Editing a nanobody against a Bilophila RelE/ParE family toxin

The starting design is a nanobody that rests its CDR3 loop against a mostly helical face of a type II toxin-antitoxin system RelE/ParE family toxin from Bilophila. Every structure and outcome here is computed rather than measured.

Target sequence: MSADQYYKVNWLRLALRDMREIATYIAQDSPKAGKAVVERIWQEGQRLCSLADRGRPGRVPGTRELVLDGLPYFLAYRVKGRTVQILRVIHTSRQWPLQ

Starting nanobody: QVQLVESGGGSVQAGGSLRLSCAASGNISSIKAMGWFRQAPGKEREGVAALITGSGSTYYADSVKGRFTVSLDNAKNTVYLQMNSLKPEDTALYYCAASDNDPEVLFTYPFIYEYWGQGTQVTVSA

The two are predicted to dock like this:
């Protein structure tokens, strides 16, 4: 059993701003729900530190996509060396890749 | 791990100033952000200010912009919160927090911060 297959998880600026937009949108109806969804997305992204291959090959070459069970979002990310770079947090109904 | 110890709290009249300090120790090489939260009686803990240790970038809640300044002394691994023009509404228990991640625009979310101090009380009388 390997104990030491950890990647550093790095949320890029655009992904953090996607999260803020999601929080703001949901909070219009329920501030608690907005915080909870963003916290859940954060937790799932952090899990990529030990599960970097969990996502499927992404629509953008060189990326992977992790669909978040029970949420209408996926993470677009890439692996560079020992770092998972989370690029975007995208609603599953939105067109991707974006312009 | 990482330990955070706040100091500098106290009582002051409205319009006064205080400077809070937060000394970080332990395995601090991974810390990318340090910030301040506060919690008034009967209210939720709210983000006040944050500083990104690498770039020196700072973020402030709207309620404190222009009055509070966060800064870092790298040599002492200590972050400061200079609080000027204090109001009774600023009365709260102030917590220092630190994260291995750059929170950027999400600086007000407590779940991003892995390390927390015990808090220091600030009381502002009318």
């Amino acid at each position: 059993m390997s104990a030491d297959q950890y990647y550093k998880v790095n949320w890029l600026r655009l992904a953090l701003r996607d999260m803020r937009e999601i929080a703001t949108y949901i909070a219009q109806d329920s501030p608690k729900a907005g915080k909870a969804v963003v916290e859940r997305i954060w937790q799932e992204g952090q899990r990529l530190c030990s599960l970097a291959d969990r996502g499927r090959p992404g629509r953008v070459p060189g990326t992977r996509e992790l669909v978040l069970d029970g949420l209408p979002y996926f993470l677009a990310y890439r692996v560079k060396g020992r770092t998972v770079q989370i690029l975007r947090v995208i609603h599953t109904s939105r067109q991707w890749p974006l312009q | 791990q990482v330990q955070l110890v706040e100091s500098g709290g106290g009582s002051v009249q409205a319009g006064g100033s205080l400077r809070l300090s937060c000394a970080a120790s332990g395995n601090i090489s991974s810390i990318k952000a340090m910030g301040w939260f506060r919690q008034a009686p009967g209210k939720e803990r709210e983000g006040v200010a944050a500083l990104i240790t690498g770039s020196g970038s700072t973020y402030y809640a709207d309620s404190v912009k222009g009055r509070f300044t966060v800064s870092l002394d790298n040599a002492k691994n200590t972050v400061y919160l200079q609080m000027n023009s204090l109001k009774p509404e600023d009365t709260a228990l102030y917590y220092c927090a630190a994260s291995d991640n750059d929170p950027e625009v999400l600086f007000t979310y407590p779940f991003i911060y892995e390390y927390w101090g015990q808090g220091t009380q600030v009381t502002v009388s009318a």

Numbering is sequential along each chain, not an antibody scheme. The binder's E104, V105 and L106 lie along the target helix carrying R13, L16, R17, M19 and R20. Its Y109 and F111 face the helix carrying K35, V38, E39 and W42, and its N101 and I112 also touch that tryptophan. All edits are in the binder's CDR3, and each variant is built on and compared with the current lead, initially the starting design.

The first variant is L106F, at a leucine nestled against the target's L16, M19 and R20. Predicted binding is much weaker, and the complex has no reliable pose. Phenylalanine is also hydrophobic, so its larger, flatter shape is the likely problem.

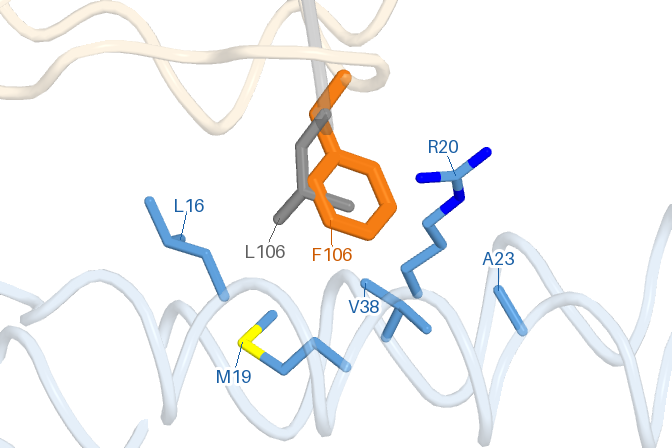
L106F near the target's L16, M19 and R20, with the old side chain gray, the new one orange and target residues blue. The close-ups each come from a single predicted structure, whose polar contacts are dashed; the text counts only contacts that most of the models share.

Next is N101L/E104D/F111E. On the target, N101 touches W42, E104 forms salt bridges with R13 and R17, and F111 lies against V38, E39 and W42. The variant scores far below the current lead, with no dependable placement. Glutamate at 111 would bring a negative charge to a greasy patch beside the target's E39, and aspartate shortens the reach to the arginines, but the edits cannot be judged separately.

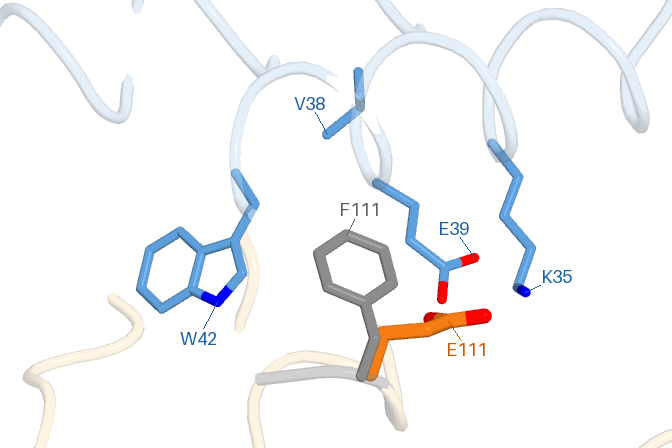
F111E beside the target's V38, E39 and W42, with the variant laid onto the earlier design's pose.

Y109E replaces a tyrosine that leans on the target's K35. The modelled interface deteriorates sharply, and the binder's position becomes uncertain. An acid near lysine sounds attractive, but the ring's broad contact surface probably matters more than a possible charge pair.

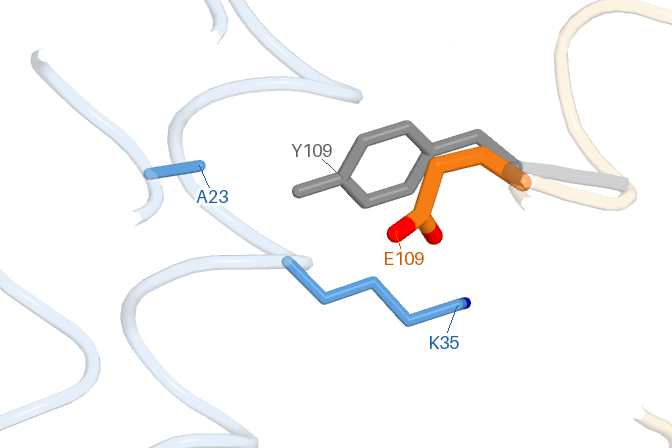
Y109E near the target's A23 and K35, with the variant laid onto the earlier design's pose.

L106Y returns to the leucine against the target's L16, M19 and R20. Predicted binding is greatly reduced, and no convincing complex emerges. Together with phenylalanine, this suggests that the spot has little tolerance for an aromatic ring, with or without a hydroxyl.

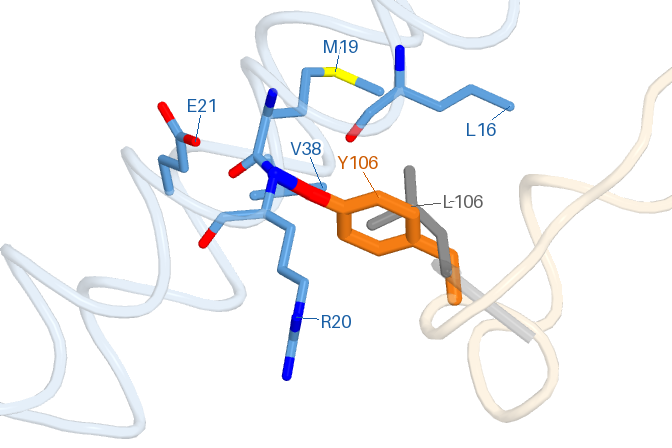
L106Y among the target's L16, M19, R20, E21 and V38.

I112A shortens an isoleucine that touches the target's W42. This variant scores far below the current lead and lacks a trustworthy pose. A lone methyl group probably covers too little of the tryptophan.

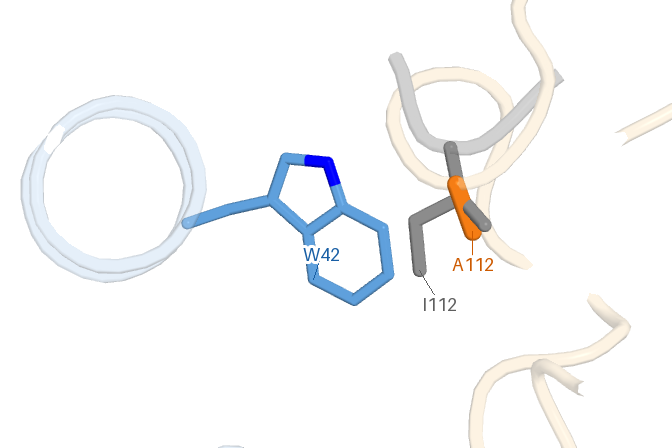
I112A next to the target's W42.

T108E changes a threonine with no consistent target contact. Predicted binding is stronger, and this variant becomes the current lead. E108 forms a salt bridge with the target's R20, which also gains a hydrogen bond from the binder's V105 backbone and contact with its Y109. The acid plausibly holds the flexible arginine where neighbouring loop residues can engage it.

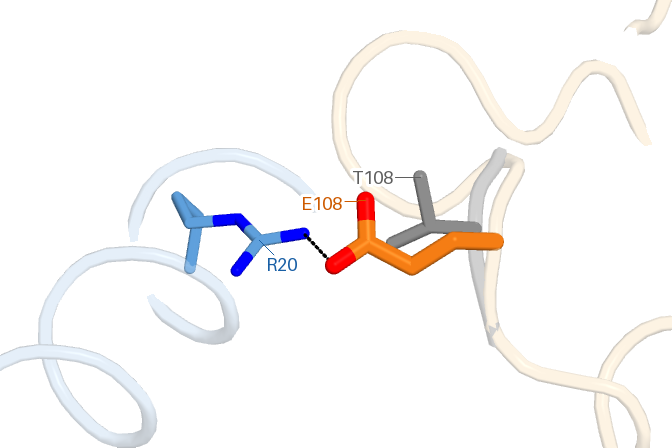
T108E with the target's R20.

In D100L/N101Q, the old aspartate only grazes the target's K8, while the asparagine touches its W42. The modelled interface improves, so both edits are carried forward. Q101 keeps the W42 contact, lies against the target's W11 and hydrogen bonds to the W11 backbone. The binder's framework residue E44 also picks up a salt bridge with the target's K35. L100 makes no lasting contact, so glutamine's extra reach is the more obvious explanation, though the pair is not separated.

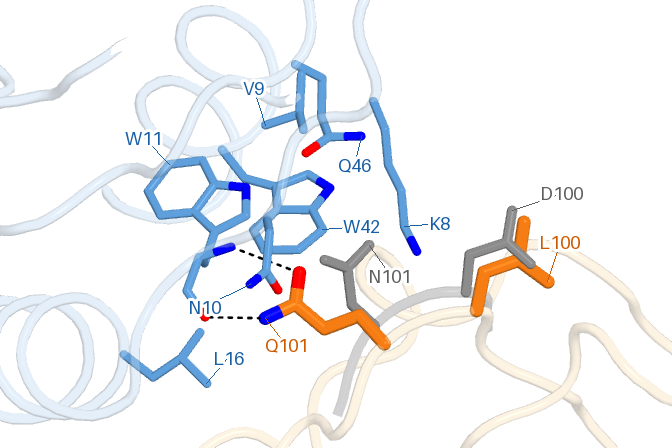
D100L/N101Q with the target's K8, W11, W42 and nearby residues.

P103L swaps a proline that just brushes the target's L16. Predicted binding is much weaker. L103 only skims the target's W42. The binder's Q101 gains a hydrogen bond to the target's V9 backbone and its V105 reaches L16, but its E104 stops resting against R13 and its Y109 loses a hydrogen bond to R20. These scattered changes suggest that the proline's job is to shape the loop.

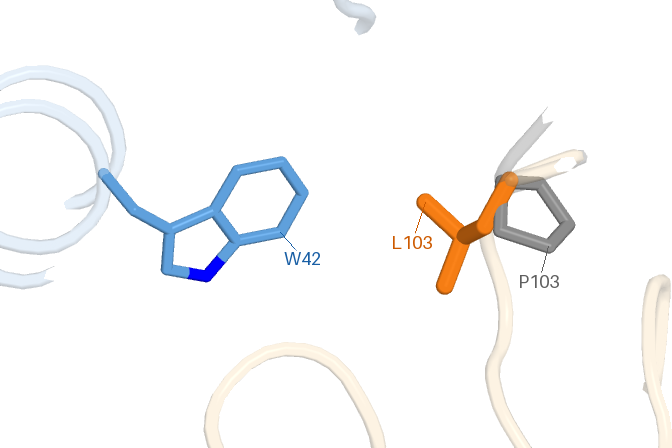
P103L near the target's W42.

L106P/E108G alters both the leucine against the target's L16, M19 and R20 and the glutamate paired with R20. The modelled interface deteriorates badly, leaving no well-defined pose. The variant gives up a hydrophobic side chain and a charge while changing backbone flexibility at both sites, and any of these could be responsible.

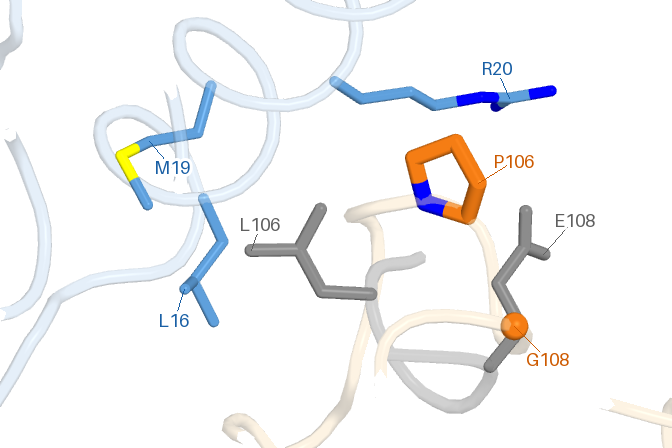
L106P/E108G with the target's L16, M19 and R20.

V105I/L106F enlarges the valine lying along the target's R17 and R20 and the leucine against its L16, M19 and R20. It scores far below the current lead. F106 keeps the leucine's partners, and the binder's F111 gains the target's M19, but I105 retains only R20. The binder's E104 and E108 lose their salt bridges to R17 and R20, and its Y109 loses the R20 hydrogen bond. Added bulk may displace these polar pairs, in keeping with L106F alone; the isoleucine's share is unknown.

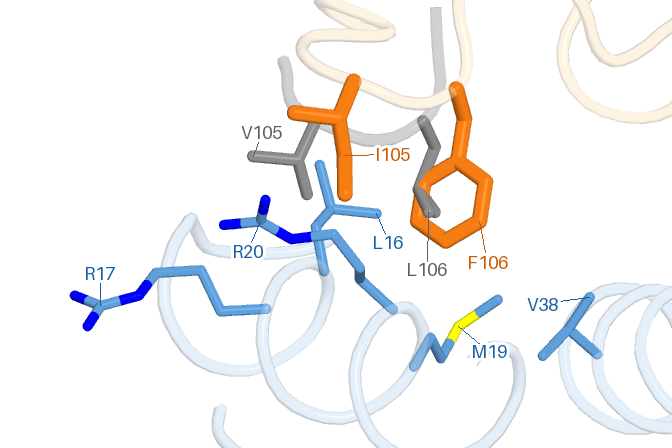
V105I/L106F beside the target's L16, R17, M19 and R20.

Next comes F107W/P110H/I112P. F107 has no regular target partner, P110 is in marginal contact with the target's K35, and I112 touches its W42. Predicted binding is improved, and all three edits join the current lead. H110 hydrogen bonds to the target's E39, P112 stays against W42, and W107 still has no steady partner. The binder's V105 gains the target's L16, while its Y109 gives up a contact with V38. Histidine is a suitable donor for glutamate, and proline's ring can lie against tryptophan, but no single edit can be credited.

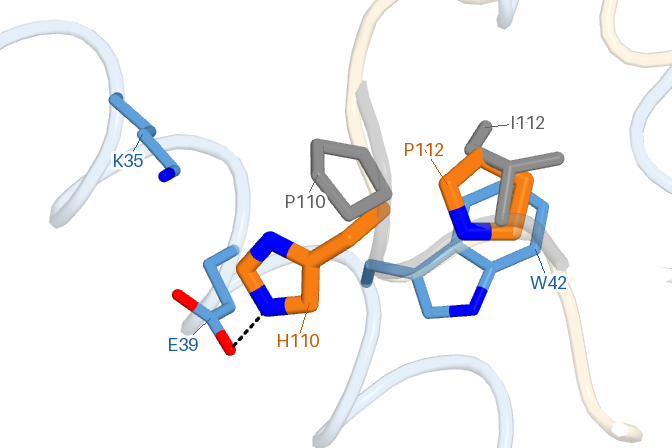
P110H and I112P with the target's K35, E39 and W42.

Q101D replaces the glutamine that touches the target's W11 and hydrogen bonds to its backbone. Predicted binding drops steeply, with no clear placement for the nanobody. Aspartate is shorter, charged and lacks an amide donor, so it probably cannot reproduce that interaction.

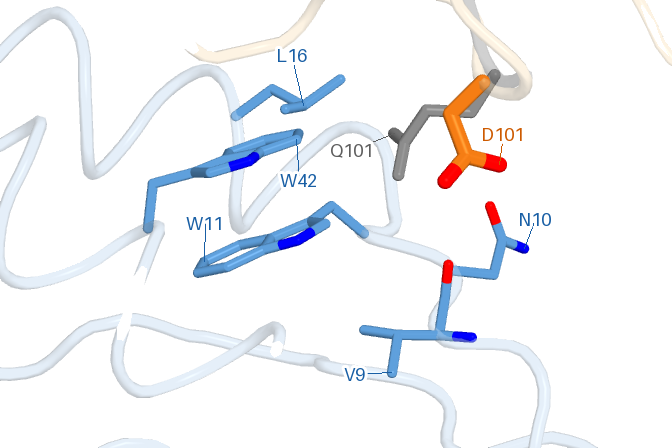
Q101D near the target's W11, L16 and W42, with the variant laid onto the earlier design's pose.

Y109H changes the tyrosine that now hydrogen bonds to the target's R20 and rests against R20 and K35. The variant scores below the current lead. H109 makes only glancing contact with the target's K35 and V38. The smaller ring seems unable to span the two helices, and the glutamate tried earlier also lacks tyrosine's size.

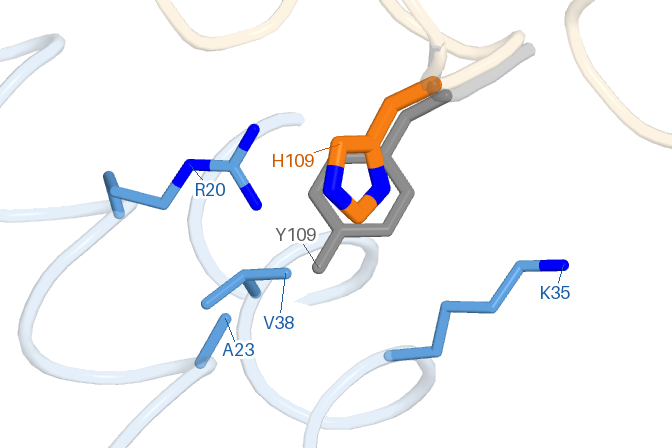
Y109H among the target's R20, A23, K35 and V38.

P112R replaces the proline against the target's W42. Predicted binding is greatly reduced. R112 still touches W42, but the binder's Q101 loses its hold on the target's W11, and its E104 loses the salt bridge to R17. A long, charged side chain may unsettle the loop. Considering isoleucine and alanine too, this position appears to suit a medium-sized nonpolar residue.

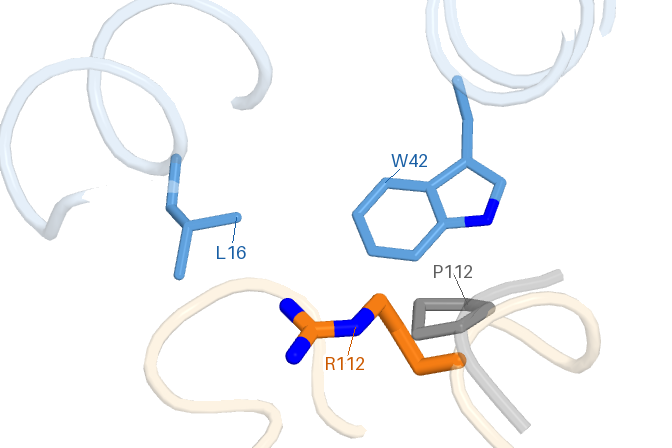
P112R with the target's L16 and W42.

E104Y/E108Y/F111Y puts tyrosine at three contact positions. On the target, E104 touches R13 and L16 and pairs with R17, E108 pairs with R20, and F111 covers V38, E39 and W42, with a backbone hydrogen bond to W42. The modelled interface deteriorates severely, and no credible pose remains. Removing both acids from an arginine-rich face is a likely cause, though the added hydroxyl at 111 could contribute.

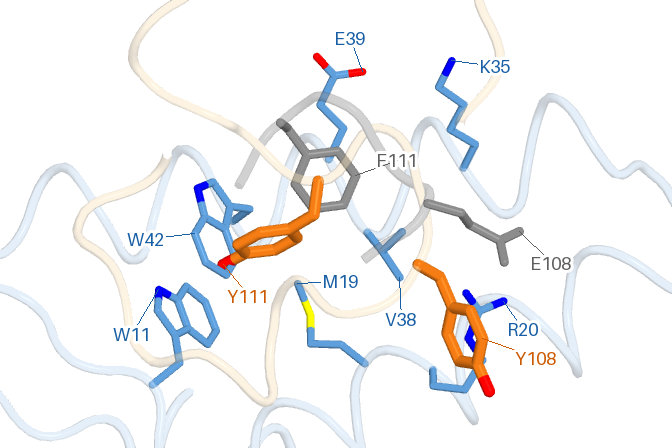
E108Y and F111Y with the target's R20, V38, E39 and W42, the variant laid onto the earlier design's pose.

D102N/F111W edits an aspartate at the fringe of the target's L16 and the phenylalanine over its V38, E39 and W42. It scores far below the current lead. N102 remains peripheral, while W111 keeps those neighbours and adds the target's M19. However, the backbone hydrogen bond to W42 disappears, as does the bond from the binder's H110 to E39. The bigger ring may push this segment out of position, but the lost charge at 102 could also matter.

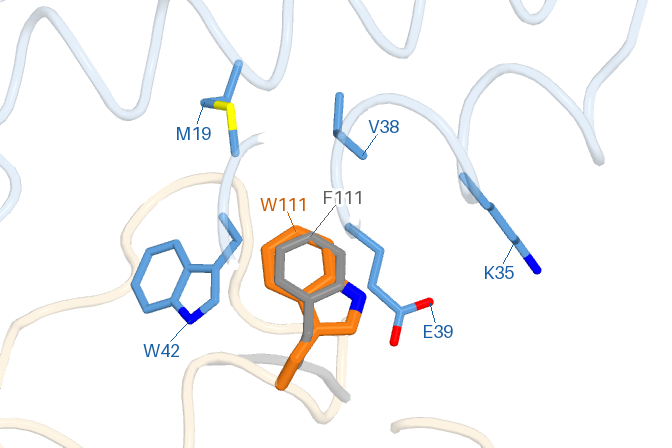
F111W against the target's M19, V38, E39 and W42.

Q101M/F111V replaces the glutamine bonded to the target's W11 backbone and the phenylalanine over its V38, E39 and W42. Predicted binding is much weaker. The pose shifts, and M101 touches the target's L16 instead of W11. V111 keeps E39 and W42, including the backbone hydrogen bond, but no longer reaches V38, and the binder's Y109 loses its bond to R20. Methionine has no amide and valine fills less space, so either edit could loosen the fit.

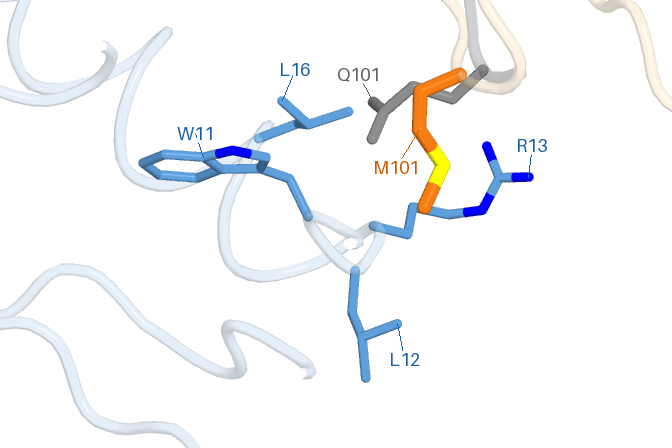
Q101M near the target's W11, R13 and L16, with the old binder laid onto the new pose.

The best design overall carries D100L/N101Q/F107W/T108E/P110H/I112P. Its predicted binding is far stronger than the starting design's, and its interface is modelled with confidence.

Final nanobody: QVQLVESGGGSVQAGGSLRLSCAASGNISSIKAMGWFRQAPGKEREGVAALITGSGSTYYADSVKGRFTVSLDNAKNTVYLQMNSLKPEDTALYYCAASLQDPEVLWEYHFPYEYWGQGTQVTVSA

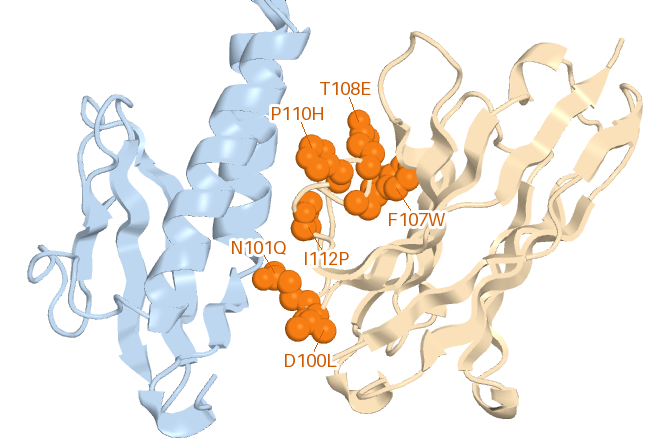
The whole final complex, with the target pale blue, the binder pale orange and side chains that differ from the start as orange spheres.

For this target, the predictions favor a closely fitted hydrophobic centre. That means leucine at binder position 106 against the target's L16, M19 and R20, with valine beside it at 105, phenylalanine at 111 over V38, E39 and W42, and proline or isoleucine at 112 against W42. Around that centre, they favor glutamates at 104 and 108 for the target's R17 and R20, glutamine at 101 for its W11 backbone, tyrosine at 109 between R20 and K35, and a donor such as histidine at 110 for E39. Proline at 103 seems worth keeping for loop shape.

The predictions argue against aromatics at 106, aspartate at 101, leucine at 103, glutamate or histidine at 109, and alanine or arginine at 112. Every replacement at 104, 105 and 111 also fares poorly, though only alongside other edits, so those preferences are less certain. Extra bulk that costs the surrounding hydrogen bonds and salt bridges looks like a poor trade on this surface.